Nanobody replacements at the interface with a Variovorax YbaY family lipoprotein

The target is a YbaY family lipoprotein from an unclassified Variovorax, or possibly one domain of it: MNTTTSTDKAPALRVTGSVTFRERIALDPSAEIVVHLLDVSRMDVAAVVLAEQRIRADGRQVPFNFALSVDPARIDPRMRYNVSARILQGDKLLFISDTAYPVLTQGRGTTADLMLVRVAR

The binder starts as this nanobody: QVQLVESGGGLVQAGGSLRLSCAASGYTSSIKTMGWFRQAPGKEREGVAAMILIYDMALYADSVKGRFTISRDKGKNTVYLQMDSLKPEDTATYYCAAARRHTVFGDYDQWGQGTQVTVSS

Structure prediction before any mutation:
Amino acid sequence: MNTTTSTDKAPALRVTGSVTFRERIALDPSAEIVVHLLDVSRMDVAAVVLAEQRIRADGRQVPFNFALSVDPARIDPRMRYNVSARILQGDKLLFISDTAYPVLTQGRGTTADLMLVRVAR
Amino acid sequence: QVQLVESGGGLVQAGGSLRLSCAASGYTSSIKTMGWFRQAPGKEREGVAAMILIYDMALYADSVKGRFTISRDKGKNTVYLQMDSLKPEDTATYYCAAARRHTVFGDYDQWGQGTQVTVSS
Repeated sequence: MNTTTSTDKAPALRVTGSVTFRERIALDPSAEIVVHLLDVSRMDVAAVVLAEQRIRADGRQVPFNFALSVDPARIDPRMRYNVSARILQGDKLLFISDTAYPVLTQGRGTTADLMLVRVAR
Repeated sequence: QVQLVESGGGLVQAGGSLRLSCAASGYTSSIKTMGWFRQAPGKEREGVAAMILIYDMALYADSVKGRFTISRDKGKNTVYLQMDSLKPEDTATYYCAAARRHTVFGDYDQWGQGTQVTVSS
């Protein structure tokens, strides 16, 4: 008789927060808010994207809430992880985060509230 | 003070390729964007390609998309412009520039001396 053993799945690690900016600018409905969880441990190479969320503005305005999920097995407590975000309209870059938003390790929590800056034309 | 030194210009036949280099030295920690501009005789200077450094995000003028590639070497503070499928209308003096703000083609602070690119028929 085969018995099915329950397999515990490791719960996903959640990183949550908000994305905003200070400018009094309405986003076009087609604009996208792109939020990344990044491994930034290696300073001499590009950061590794561990999780991504894309949020369409769809007539909403800042702030936008995000939730990223990552396998806890991919998180090494000795390493450094940041949240970053940018806002795009088509191929045009409108806003970026240019401040580090560390999470998960090094005494940091699982939330980040990002203040983005406008990209000059 | 930031100093920018271009190299790699020259004479090439239409359809050919060149790679420009721009080495940045001095107080480079303040640089947020690197860009390539060009100016042909009798024409206004125009933006060609830009890289917003926090994400290595490349942005291009429409006239060069798919033919030119901006890249950089983080370890050497060097930005490159790979120019493929060159056309006679690409003939110009090419300038490297750096900005202390996130921008695409506006308000660059520091400029190189320029390097001549000539594309013959």

The site combines target strand residues, including Ser84, Arg86, Leu93 and Ile96, with loop residues, notably Asp98 and the terminal stretch from Val117 to Arg121. The nanobody meets it mainly through CDR2 and CDR3, while framework Lys65 forms a salt bridge with target Asp91. Numbering is sequential along each chain, with no antibody scheme. Nothing here is measured; the structures and the effects are all computed predictions.

Trial 1 puts p.Ile54Val into CDR2, and the predicted effect is negative. Binder Ile54 rests against target Asp98, and with valine the complex cannot be placed reliably. The missing methyl group may matter in these surroundings, but there is no dependable structure to show how. Isoleucine stays.

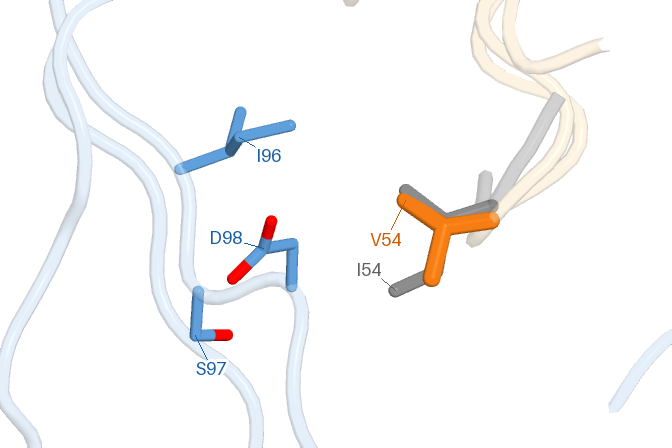
Replacement p.Ile54Val, with the old side chain gray, the new one orange, and target Ile96, Ser97 and Asp98 blue. Throughout, dashed lines are the polar contacts of just the one model drawn; the discussion ignores those that don't recur across predictions.

Trial 2 is p.Met57Val/p.Gly106Ala, and predicted affinity increases. In CDR2, Met57 lies against target Arg86 and Leu93, whereas valine keeps only the Arg86 packing. In CDR3, Gly106 just grazes target Arg121, and alanine makes a fuller contact. Binder Tyr55 also picks up target Leu38. Either replacement could be responsible, and both enter the parent sequence, the best design so far.

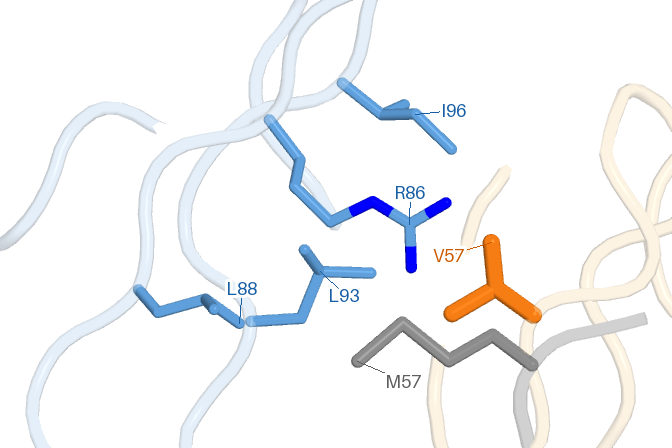
Replacement p.Met57Val beside target Arg86, Leu88, Leu93 and Ile96.

With p.Asp107Ile in trial 3, predicted affinity is far lower. This CDR3 aspartate only brushes target Ala120, yet the variant has no dependable binding mode. So faint a contact does not explain the loss; perhaps aspartate supports the loop's shape in a way that a branched hydrocarbon cannot. Asp107 is retained.

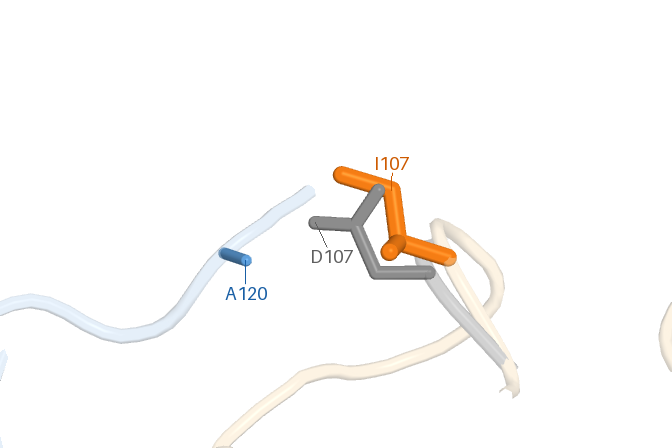
Replacement p.Asp107Ile laid onto the earlier design's pose, near target Ala120.

Trial 4 applies p.Ile54Val to the current parent sequence, and predicted affinity is essentially unchanged. Valine sits against target Asp98 just as isoleucine does, so the extra methyl appears dispensable here. With nothing gained, Ile54 remains.

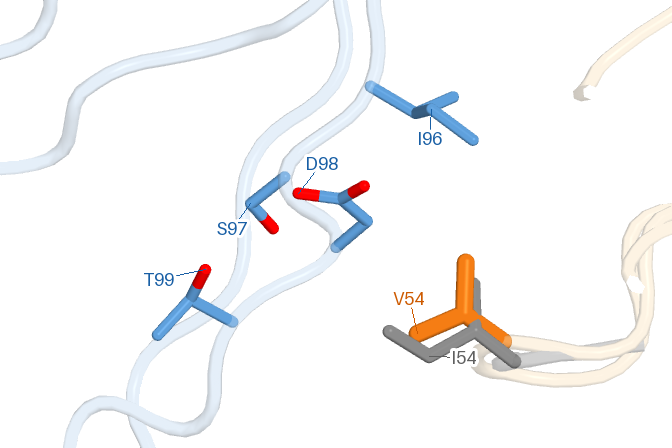
Replacement p.Ile54Val with target Ile96, Ser97, Asp98 and Thr99.

In trial 5, p.Tyr55Leu has a positive predicted effect. At this point the CDR2 tyrosine contacts target Leu38, Ser84 and Ile96. Leucine holds on to Ser84 and Ile96 but gives up Leu38, so added contact is not the explanation. A smaller side chain may simply settle more easily against these strands. Leu55 is carried forward.

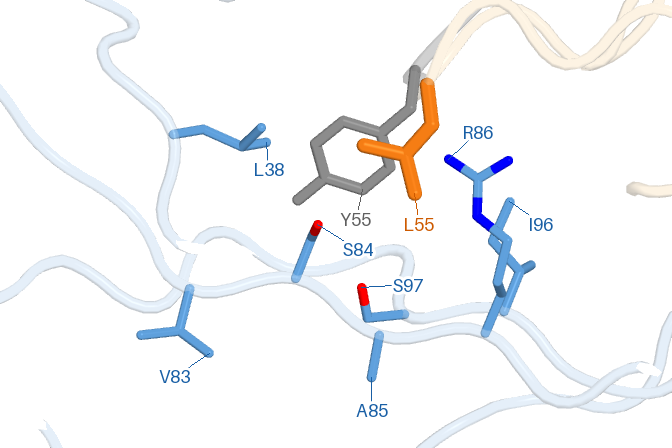
Replacement p.Tyr55Leu among target Leu38, Ser84, Arg86 and Ile96.

Trial 6 combines p.Lys32His/p.Ile52Met/p.His102Tyr, and predicted affinity decreases sharply. In the parent sequence, CDR1 Lys32 hardly reaches target Asp98, and CDR2 Ile52 leans on target Val119. CDR3 His102 does more, packing against target Ile96 and Asp98, hydrogen bonding to Asp98 and pairing its backbone with that of Ala120. The variant yields no trustworthy complex and is dropped. The longer tyrosine may be unable to reproduce histidine's bond to the carboxylate, although the three replacements cannot be judged separately.

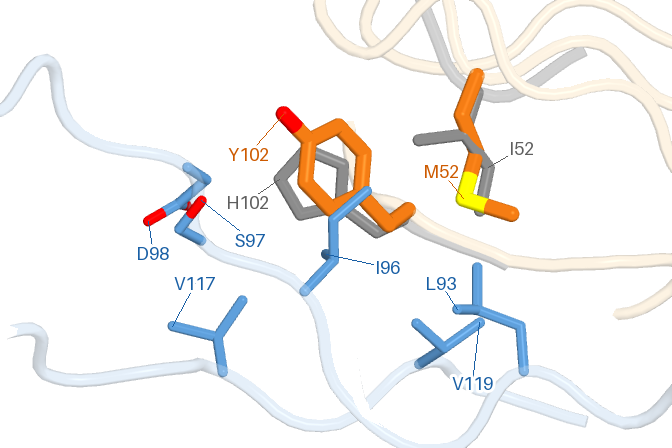
Replacements p.His102Tyr/p.Ile52Met laid onto the earlier design's pose, with target Ile96, Asp98, Val117 and Val119.

For p.Lys32Arg/p.Val104Leu, trial 7, the predicted effect is strongly negative. Binder Lys32 is marginal to target Asp98, while CDR3 Val104 shares a backbone hydrogen bond with target Ala120. Both replacements are chemically conservative, yet the binder's position becomes uncertain. The contacts give no clear reason, and the parent sequence stands.

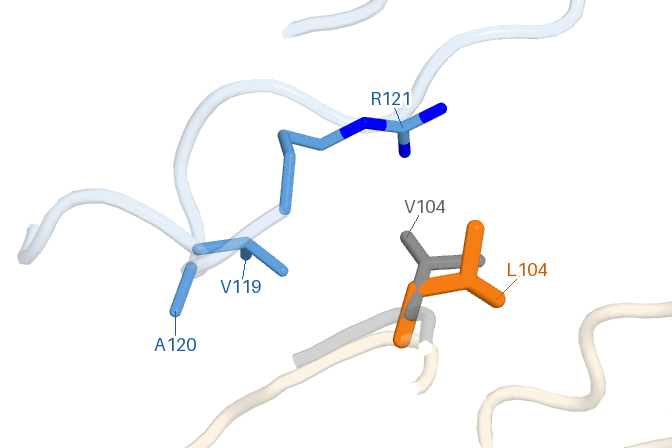
Replacement p.Val104Leu alongside target Val119, Ala120 and Arg121.

Trial 8, p.Ala106Phe, gives much lower predicted affinity. Alanine fits against target Arg121, but with phenylalanine no convincing arrangement emerges. Aromatic rings often stack well on arginine, so the difficulty may lie in accommodating a broad, rigid ring at this spot. Alanine stays.

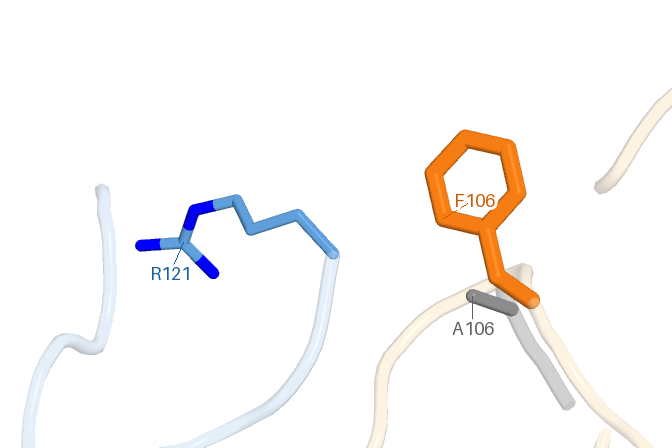
Replacement p.Ala106Phe laid onto the earlier design's pose, next to target Arg121.

Trial 9 makes p.Ala106Glu, and the predicted effect is about neutral. Glutamate preserves the packing against target Arg121, and the backbones of binder Glu106 and Phe105 both gain hydrogen bonds to that residue's backbone. A longer, flexible side chain evidently fits, though the cost of ordering it or stripping away its water may offset the new bonds. It is not adopted.

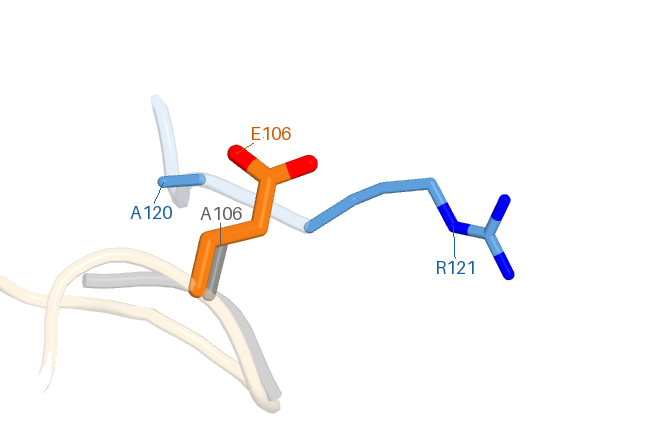
Replacement p.Ala106Glu with target Ala120 and Arg121.

After p.Asp56Ala in trial 10, predicted affinity decreases steeply. Binder Asp56 makes only glancing contact with target Ala46, but the alanine variant cannot be positioned with confidence. The interface does not account for this, and a role for the carboxylate in shaping CDR2 is only a guess. The aspartate is kept.

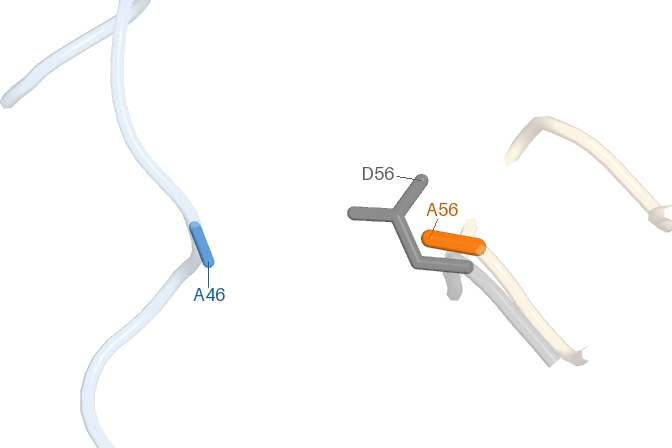
Replacement p.Asp56Ala near target Ala46.

Trial 11 is p.Leu55Ile, and predicted affinity is lower. Leucine touches both target Ser84 and Ile96, whereas isoleucine retains only Ile96. The two are isomers, which points to shape: branching next to the backbone probably leaves less bulk out toward Ser84. The parent sequence keeps Leu55.

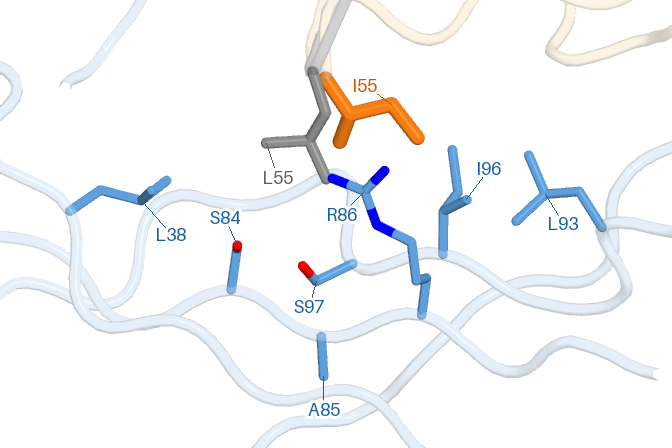
Replacement p.Leu55Ile facing target Ser84, Arg86, Leu93 and Ile96.

Trial 12 makes the opposite exchange nearby, p.Ile52Leu, with a negative predicted effect. Isoleucine contacts target Val119, and leucine reaches Ile96 as well, so no lost contact explains the result. The beta-branched side chain may suit the local backbone better, and Ile52 remains.

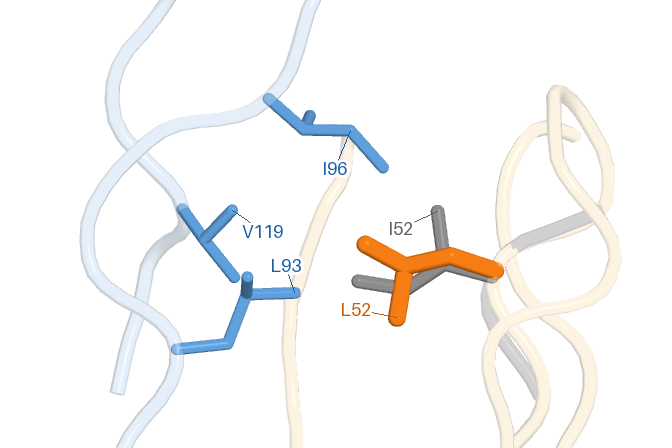
Replacement p.Ile52Leu against target Leu93, Ile96 and Val119.

In trial 13, p.Leu55Tyr/p.Asp56Lys/p.Val57Phe leaves predicted affinity far lower. Beforehand, binder Leu55 rests on target Ser84 and Ile96, binder Asp56 skims target Ala46, and binder Val57 lightly touches target Arg86, Leu93 and Ile96. Afterward there is no reliable interface to inspect. The set undoes a favorable replacement, reverses the charge at a sensitive position and adds a bulky ring, any of which could hurt. None is kept.

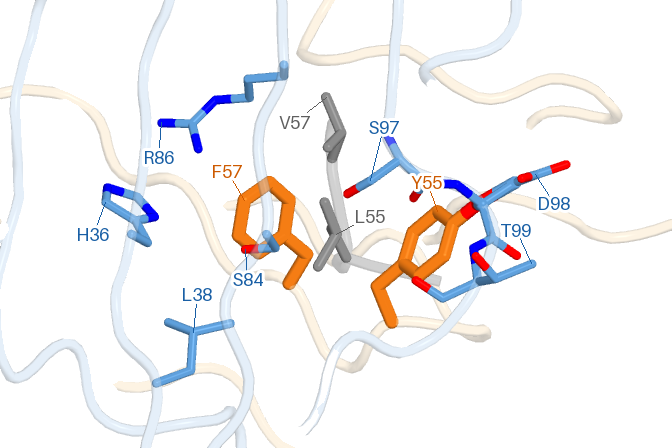
Replacements p.Leu55Tyr/p.Val57Phe with target Leu38, Ser84, Arg86 and Asp98.

Trial 14 returns to p.Ile54Val, and predicted affinity is higher. Where isoleucine packs only against target Asp98, valine now engages Ile96 too. The parent sequence differs from that of trial 4 only in having leucine for tyrosine at position 55, so the smaller neighbor may let the loop seat differently. The same replacement has thus been negative, neutral and positive in different backgrounds. Val54 joins the parent sequence.

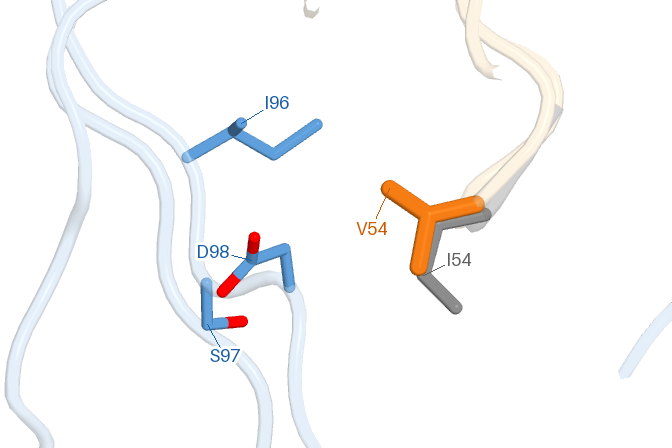
Replacement p.Ile54Val beside target Ile96, Ser97 and Asp98.

Trial 15 brings together p.Leu55Glu/p.Val104Tyr/p.Ala106Glu, and predicted affinity increases. At binder position 55, packing against target Ser84 and Ile96 gives way to a hydrogen bond with Ser84 and a salt bridge with Arg86, both natural partners for a carboxylate. Binder Tyr104 preserves valine's backbone bond to target Ala120, spreads over Lys92, Leu93, Val119 and Arg121, and hydrogen bonds to the Leu93 backbone. Tyrosine plausibly suits this surface because its ring can cover aliphatic side chains while its hydroxyl finds a polar partner.

Binder Glu106 still packs against target Arg121, whose backbone gains hydrogen bonds with binder Thr103, Phe105 and Glu106. Since p.Ala106Glu alone is neutral in trial 9, the other two replacements are tempting explanations, but the background has changed and no variant separates them. All three are accepted.

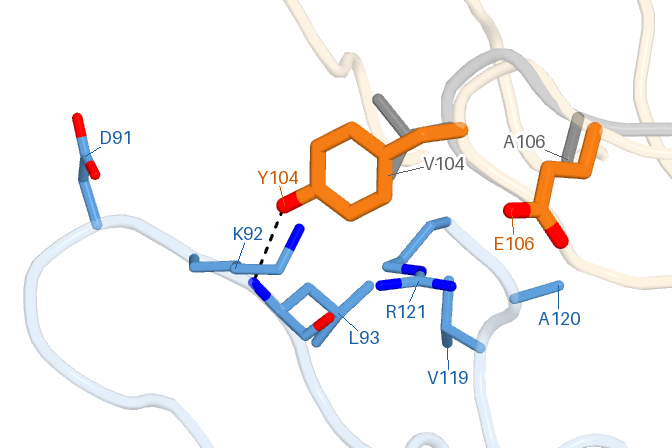
Replacements p.Val104Tyr/p.Ala106Glu with target Lys92, Leu93, Val119, Ala120 and Arg121.

The best design overall carries p.Ile54Val/p.Tyr55Glu/p.Met57Val/p.Val104Tyr/p.Gly106Glu relative to the start, with far higher predicted affinity and a confidently modelled interface: QVQLVESGGGLVQAGGSLRLSCAASGYTSSIKTMGWFRQAPGKEREGVAAMILVEDVALYADSVKGRFTISRDKGKNTVYLQMDSLKPEDTATYYCAAARRHTYFEDYDQWGQGTQVTVSS

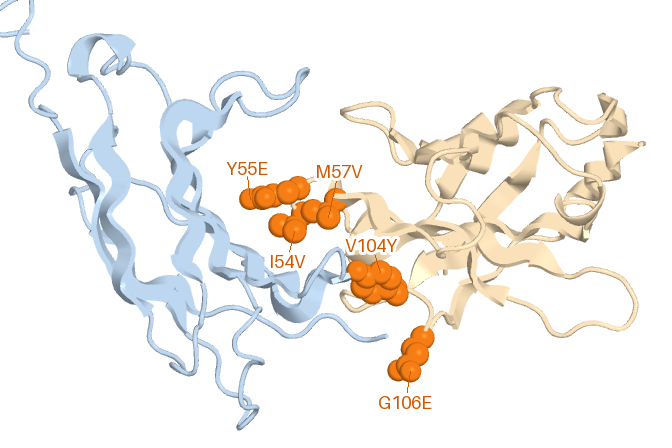
The whole final complex, with the target pale blue, the binder pale orange and side chains that differ from the start as orange spheres.

Against this target, the predictions favor a CDR3 whose backbone pairs with target Ala120 and Arg121, with His102 bonding to target Asp98 and Tyr104 reaching across to target Leu93. Binder position 106 accepts alanine or glutamate. In CDR2 they favor isoleucine at 52 against target Val119 and compact valines at 54 and 57, with Val54 depending on its neighbors. Position 55 does best with leucine or, in combination, a glutamate that engages target Ser84 and Arg86. Support for Val57 and Tyr104 likewise comes only from combined replacements. Framework Lys65 keeps its salt bridge to target Asp91, although binder Asp62 places a like charge close by.

The predictions argue against phenylalanine at binder position 106, leucine at 52 and isoleucine at 55, and against exchanging Asp56 or Asp107 for the nonpolar residues tried, however little those aspartates touch the target.